# Mutating a minibinder against a DinB family protein

The target is a DinB family protein from Terriglobia, possibly a single domain of it.

Target sequence: MSRDIVEALLSEFDQEIAGTRKILECVPEDKFAWKPHEKSSTLGKLSSHVAAIPRLPAFVINRQIPQPSQAASKVELLATFDSNSAAGREALAGTSDDHLAATIPASPGVVKTRLYVLRFRVLNHLIHHRGQLIVYLRLLDVPVPRMYGPSAGSKNRPSDGTNRRFFMKLR

The starting design is a 79-residue minibinder: MADLTPEERRTYRQALRALRYARAMAREDPDKREQAERVIDVLEAALSGRRPGGDDDDDSPFGFTEDEVMETVFDLVFS

Predicted starting complex, target first:
Amino acid sequence: MSRDIVEALLSEFDQEIAGTRKILECVPEDKFAWKPHEKSSTLGKLSSHVAAIPRLPAFVINRQIPQPSQAASKVELLATFDSNSAAGREALAGTSDDHLAATIPASPGVVKTRLYVLRFRVLNHLIHHRGQLIVYLRLLDVPVPRMYGPSAGSKNRPSDGTNRRFFMKLR
Amino acid sequence: MADLTPEERRTYRQALRALRYARAMAREDPDKREQAERVIDVLEAALSGRRPGGDDDDDSPFGFTEDEVMETVFDLVFS
């Protein structure tokens, strides 16, 4: 039986989890209450939300309802992220292409495949909120690692000449 | 009185905990908070053996299927 879709999802999940962990490691615990705007989520709330998303494959695949919480410390945040990632990965590794092709309810009167839900409500959702978290960290002047290419936030980046040539090539 | 199986009770308790978390996180979103509260009320009634509140007639003690509960948890907790 083919597992091509499962293997592709696992490969992407592992890559995005590793990148997300690097960003969570940068979160300053003493700034958990900070927020960029009165109506924005705090850094702690956003970080805990990002840490919760990796468990969703267990919900989508095995109907195991997640029990998210607010991390009170950076140690707790990373431990929660690791536990959620392990549970999500286990669900992805244990499923089949046929199970991913089957539909589940997505909204009233609408069904979607598990694959669709995993793509849009789990992976894209994680990447979206990770992007928000990176913006929070830059506003706090925290250096962040590269996700997909060169990053302006690295304190050890070379001086302007190299970057100017690089940007000209992109356009 | 409708009796939930032990598995249904466990599922409903888990859903209830997740929805209470989502309600707490949605303080600035009255529509999302109200949606969570409606499902919370139904689940609390089901777990206690009481009829759910709301606009339902007396011949429909639960307004939600398990799939609708799961759908609501997914929408509210991870939106």

The target's site combines helical residues (including K45, L56, F59, V60, V117, R121 and H125), a strand at P105–S107, and loops carrying R63, I65–P68, P108 and G109. The binder meets it with helices 1 and 3.

All structures and effects on binding here are computed predictions, and they may be mistaken. Each mutant is built from the incumbent, the best design so far, and compared with it.

## 1. R17Y and Y21M

Q: What happens when helix 1 receives R17Y and Y21M?

A: The mutant is far inferior by the score, so the starting design stays. In that design, R17 hydrogen-bonds to target Q67, while Y21 rests on target P68 and S69 and hydrogen-bonds to Q70. The mutant cannot be placed reliably. Losing both polar links may loosen helix 1, though neither mutation can be singled out.

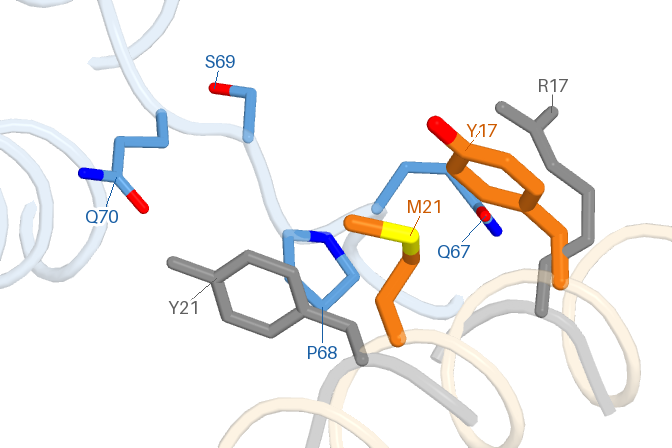
R17Y and Y21M near target Q67, P68, S69 and Q70, with old side chains gray, new ones orange and target residues blue. These views use one predicted model apiece and draw its polar contacts as dashes; the description keeps to bonds found in a majority of the models.

## 2. M25R and F74Y

Q: How does the binder respond to M25R with F74Y?

A: By the score it is inferior, and both are dropped. M25 in helix 1 lies against target K45 and Q70, which arginine only grazes. In helix 3, tyrosine keeps F74's contacts with target F59, V117 and R121 but loses L56 and V60. Binder R27 also ends up near the like-charged K45. Thinner packing and repulsion could both contribute.

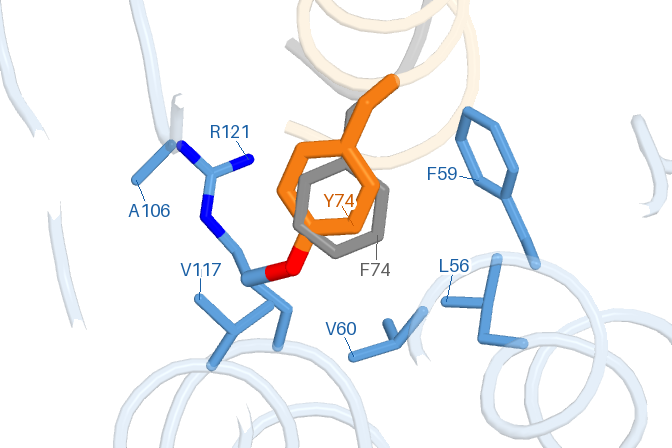
F74Y among target L56, F59, V60, A106, V117 and R121.

## 3. Q14Y and M70D

Q: What comes of pairing Q14Y with M70D?

A: The pair is inferior by the score and is discarded. Q14 in helix 1 originally touches target I65 and makes a backbone hydrogen bond with Q67. M70 in helix 3 sits against target F59, R63 and I65. No dependable pose emerges, so the contacts cannot show whether the added ring or the added charge is responsible.

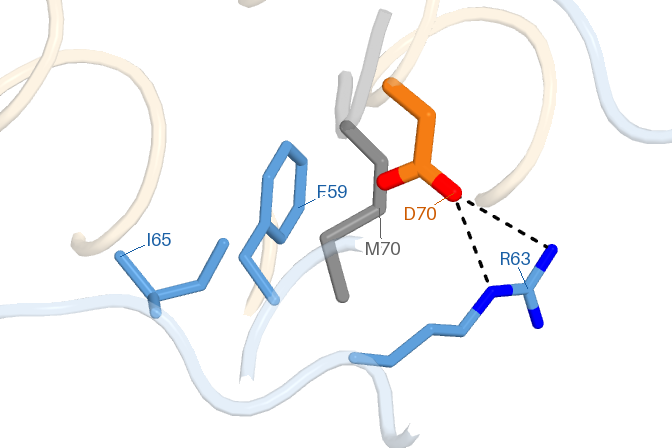
M70D beside target F59, R63 and I65.

## 4. A15I and F78Y

Q: What do A15I and F78Y do together?

A: This mutant is far superior by the score and becomes the incumbent. A15 in helix 1 only brushes target I65, and isoleucine finds no lasting contact. At the end of helix 3, F78 touches target A52, I53, L56 and P66, with a backbone hydrogen bond to H125. The pose moves, and Y78 settles on target L56, F59, V60, V117 and R121, the patch that F74 had occupied. F74 now lies on target A106, V117 and R121.

Helix 1 moves too. Binder Q14 and R17 let go of target Q67, Q14 bonds to the backbone of R63, R17 meets I65 and Y21 meets P66. Tyrosine plausibly suits a greasy patch with a polar arginine at its edge, but I15 could also influence the new arrangement.

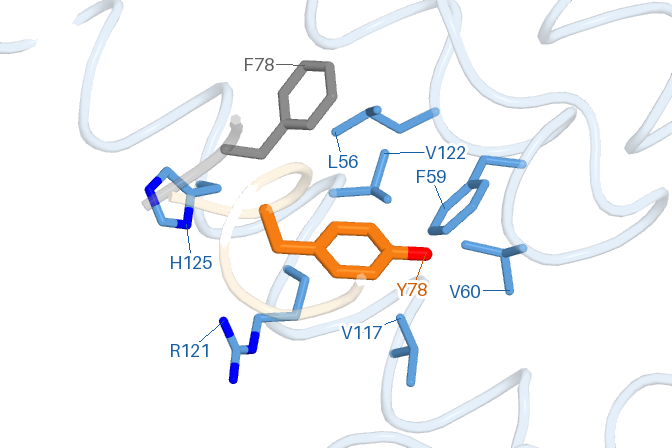
F78Y with target L56, F59, V60, V117, R121, V122 and H125.

## 5. E28L and E71Y

Q: How do E28L and E71Y fare?

A: The score rates them far inferior, and the incumbent stands. E28 in helix 1 hardly reaches target Q70, and leucine holds no steady contact. E71 in helix 3 runs along target P105, S107 and P108, whereas tyrosine touches only P105. The pose shifts, undoing helix 1's new contacts with target R63, I65 and P66. The ring may fit poorly along the strand, although E28L is not tested separately.

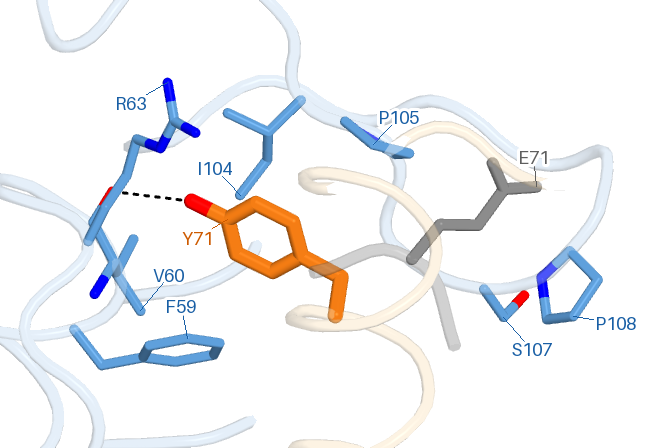
E71Y near target F59, R63, I104, P105, S107 and P108.

## 6. F74M and D75L

Q: What follows from F74M and D75L, neighbors in helix 3?

A: An inferior mutant by the score, which is set aside. Methionine trades F74's contacts with target A106, V117 and R121 for F59 and I104. Leucine reaches target S107 and P108 but cannot replace D75's salt bridge to R121. Binder Y78 also loses target L56, and D29 its bridge to K45. The new nonpolar contacts apparently do not make up for these losses.

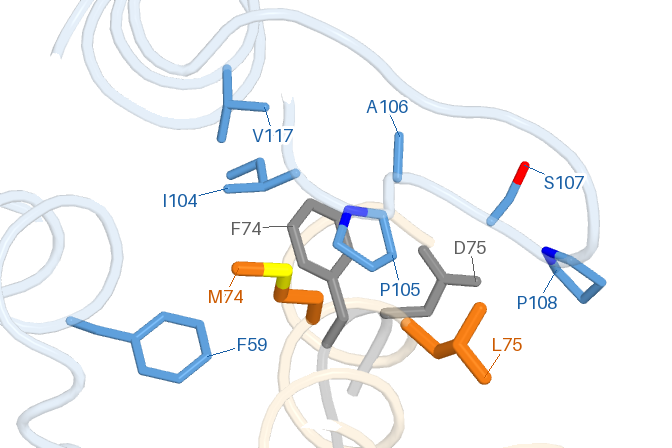
F74M and D75L with target F59, I104, P105–P108 and V117.

## 7. R20L and E71S

Q: What is the effect of R20L plus E71S?

A: The two designs are about level by the score, so the incumbent remains. Leucine gives up the hydrogen bond from R20 in helix 1 to target Q67. Serine only skims the target's P105–P108 stretch, where E71 had packed. Meanwhile binder D75 gains a hydrogen bond to target S107. Either the lost contacts are dispensable here or that new bond compensates.

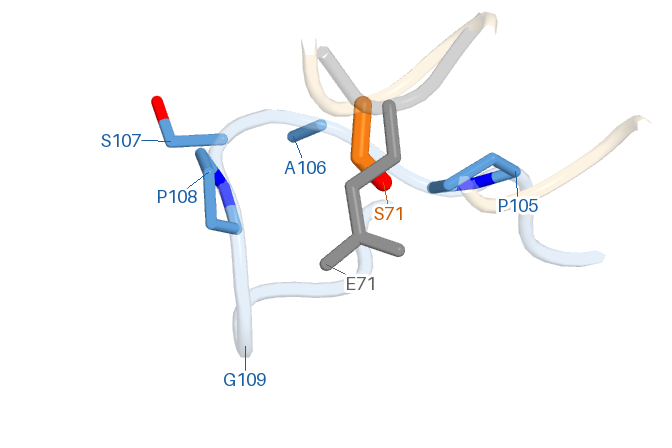
E71S beside target P105, A106, S107, P108 and G109.

## 8. D29T and S79I

Q: Where do the loop mutations D29T and S79I leave the design?

A: They leave it inferior by the score, and neither is kept. Threonine removes D29's salt bridge to target K45. At the binder's terminus, S79 scarcely touches target H49, while I79 makes a backbone hydrogen bond with H125. Binder D75 again bonds to target S107. The lost charge pair may outweigh both gains, or isoleucine may carry its own cost.

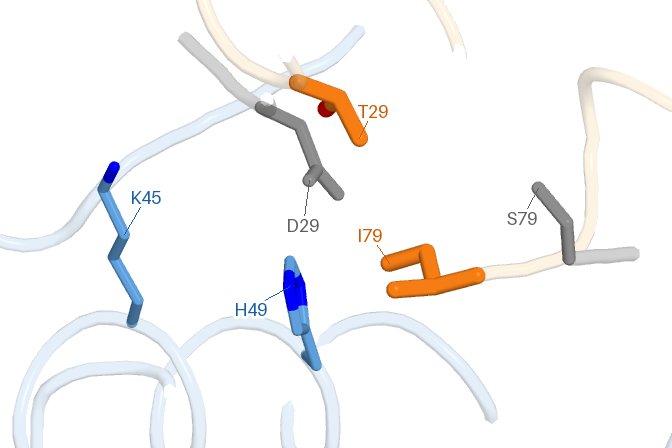
D29T and S79I near target K45 and H49.

## 9. E66L and F74W

Q: What happens to helix 3 with E66L and F74W?

A: The result is inferior by the score, leaving the incumbent in place. Leucine touches target R63 but loses E66's salt bridge to it. Tryptophan keeps F74's contacts with target A106 and V117, adds P105 and S107, and hydrogen-bonds to the A106 backbone. However, it leaves target R121, and binder D75's bridge to that arginine disappears. Two lost salt bridges are a plausible explanation.

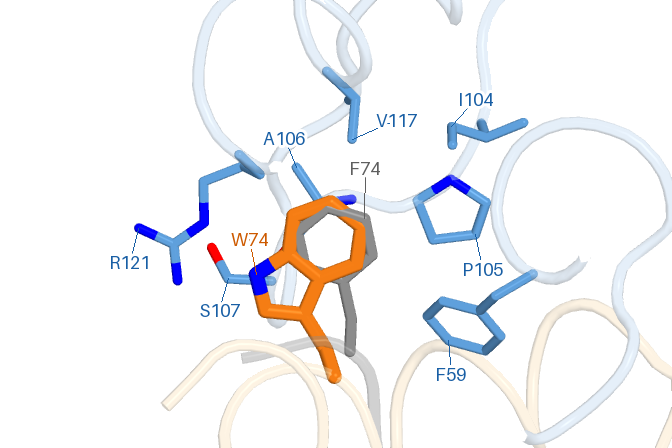
F74W among target F59, I104, P105–S107, V117 and R121.

## 10. E28D and M70D

Q: How does the combination of E28D and M70D perform?

A: It is superior by the score and takes over as incumbent. Position 28 goes from slight contact with target Q70 to nothing steady. D70 gives up methionine's contact with target I65, keeps F59 and forms a salt bridge with R63. Binder D75 adds the bond to target S107, while V73 loses F59.

An acid beside R63 is the likeliest benefit, though E28D may contribute. M70D also appears in the inferior mutant 3, but with Q14Y and before the pose moved, so its value may depend on context.

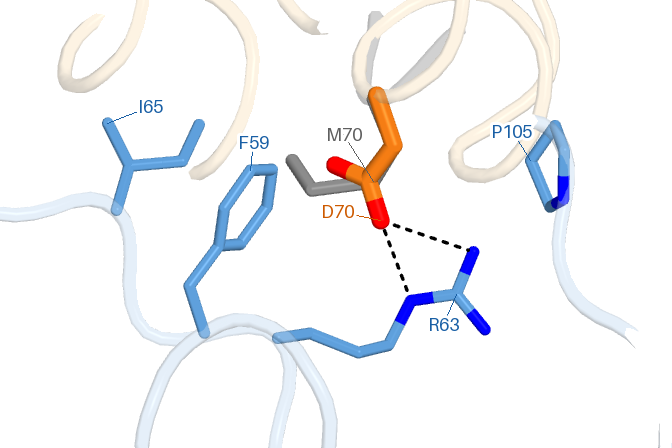
M70D with target F59, R63, I65 and P105.

## 11. E71L and S79P

Q: What do E71L and S79P bring?

A: By the score the mutant is far inferior, and it is not retained. Leucine preserves E71's packing on target P105, S107 and P108, but not its hydrogen bond to the G109 backbone. P79 gains packing on target H49 and a backbone bond with H125. Elsewhere, binder R17, R20 and F74 lose target I65, Q67 and V117 respectively. Position 71 may prefer a polar group, since serine was tolerated earlier, but proline could also distort the end of helix 3.

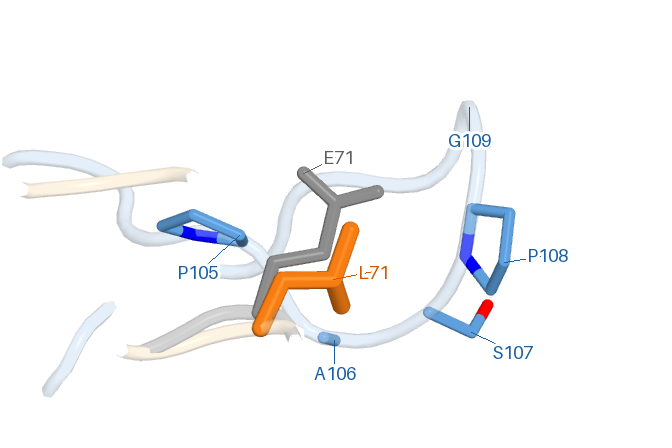
E71L alongside target P105, A106, S107, P108 and G109.

## 12. Q14D and E71L

Q: What if E71L is accompanied by Q14D?

A: This pairing is far inferior by the score, and the incumbent holds. There, Q14 touches target I65 and bonds to the R63 backbone, while E71 bonds to the G109 backbone. The mutant has no trustworthy pose. Aspartate is shorter than glutamine and lacks its donor amide, so polar anchors on both helices may be lost.

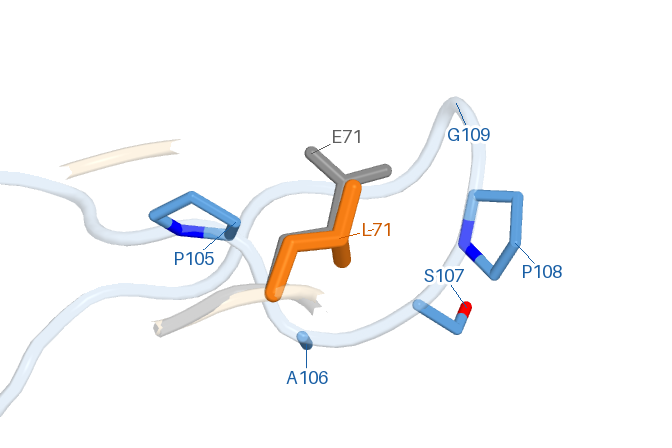
E71L next to the target's P105–G109 stretch.

## 13. Q14D and I15G

Q: How does helix 1 take Q14D with I15G?

A: The score finds the mutant far inferior, so nothing carries forward. D14 keeps target I65 but swaps Q14's bond to R63 for a backbone bond with Q67. G15 just brushes target I65, where isoleucine had no steady contact. The pose shifts, and helix 1 regains contacts resembling the start, with binder R17 on target Q67 and Y21 on S69. The missing amide could explain this, as could glycine's tendency to destabilize helices.

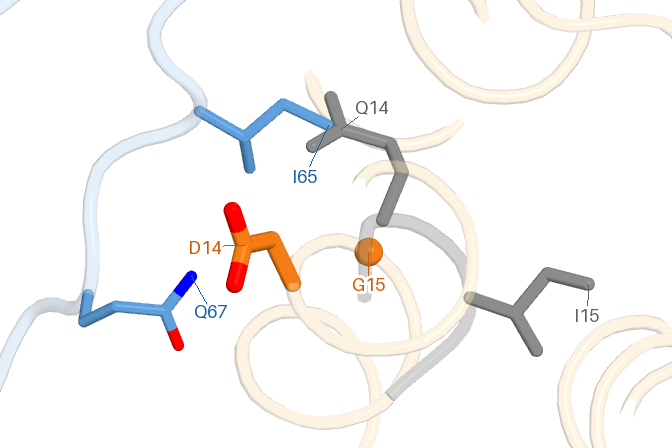
Q14D and I15G near target I65 and Q67, with the old binder laid onto the new pose.

## 14. Q14D and R27E

Q: What results from Q14D together with R27E?

A: A far inferior design by the score, with the incumbent unchanged. R27 in helix 1 has no steady target contact, whereas Q14 engages target R63 and I65. The mutant yields no credible pose. Three poor results with different partners cast suspicion on Q14D, although it is never tested alone.

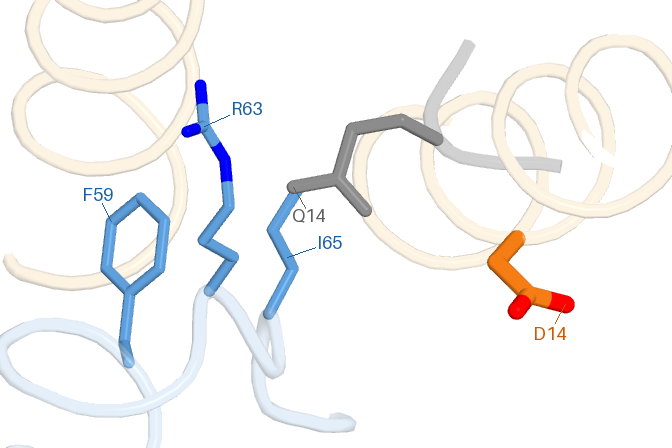
Q14D near target F59, R63 and I65, with the mutant laid onto the incumbent's pose.

## 15. I15G and R17A

Q: What happens when I15G and R17A shorten two side chains in helix 1?

A: The mutant is far inferior by the score, and both mutations are dropped. In the incumbent, R17 leans on target I65 and I15 makes no lasting contact. The mutant's position is too uncertain to read. Alanine probably removes packing, while glycine may weaken the helix.

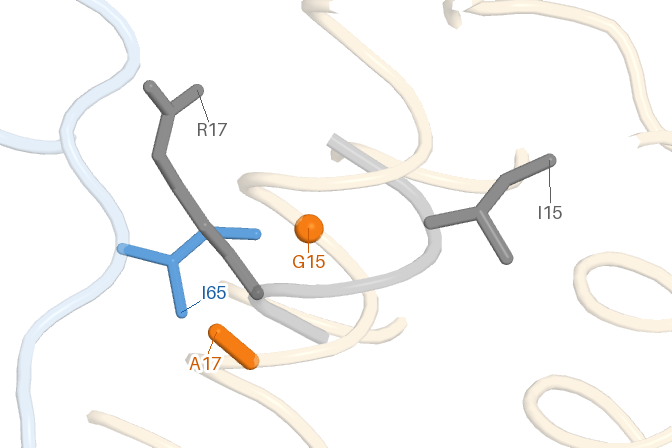
I15G and R17A near target I65, with the mutant laid onto the incumbent's pose.

## The best design and what the target wants

Mutant 10 is the overall best, carrying A15I, E28D, M70D and F78Y. It is far superior to the start by the score, with a confidently predicted interface.

Its sequence: MADLTPEERRTYRQILRALRYARAMARDDPDKREQAERVIDVLEAALSGRRPGGDDDDDSPFGFTEDEVDETVFDLVYS

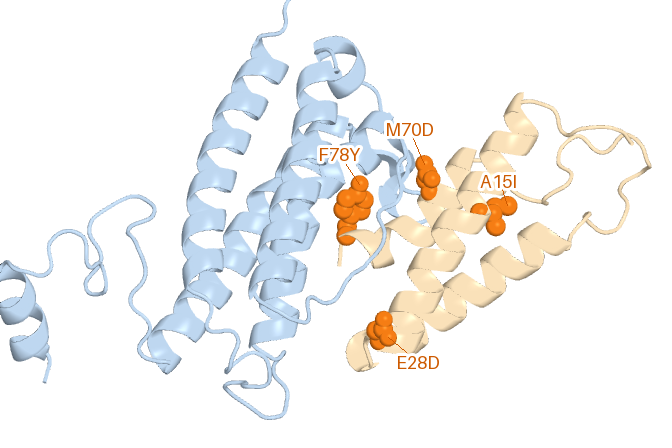
The final complex, with the target pale blue, the binder pale orange and side chains that differ from the start as orange spheres.

The predictions favor an aromatic core on helix 3, with tyrosine at 78 on target L56, F59, V60, V117 and R121, and phenylalanine beside it at 74. They favor acids around that core: binder D67 and D70 at target R63, D75 at R121, and D29 and D31 at K45. Position 71 appears to suit glutamate or serine along the target strand. On helix 1, they favor keeping Q14, R17 and Y21 against the target's R63–P68 loop.

They disfavor designs with aspartate or tyrosine at 14, glycine at 15, leucine or tyrosine at 71, replacements for F74, or lost salt bridges. Because every mutation was tried in a pair, each of these preferences remains an inference.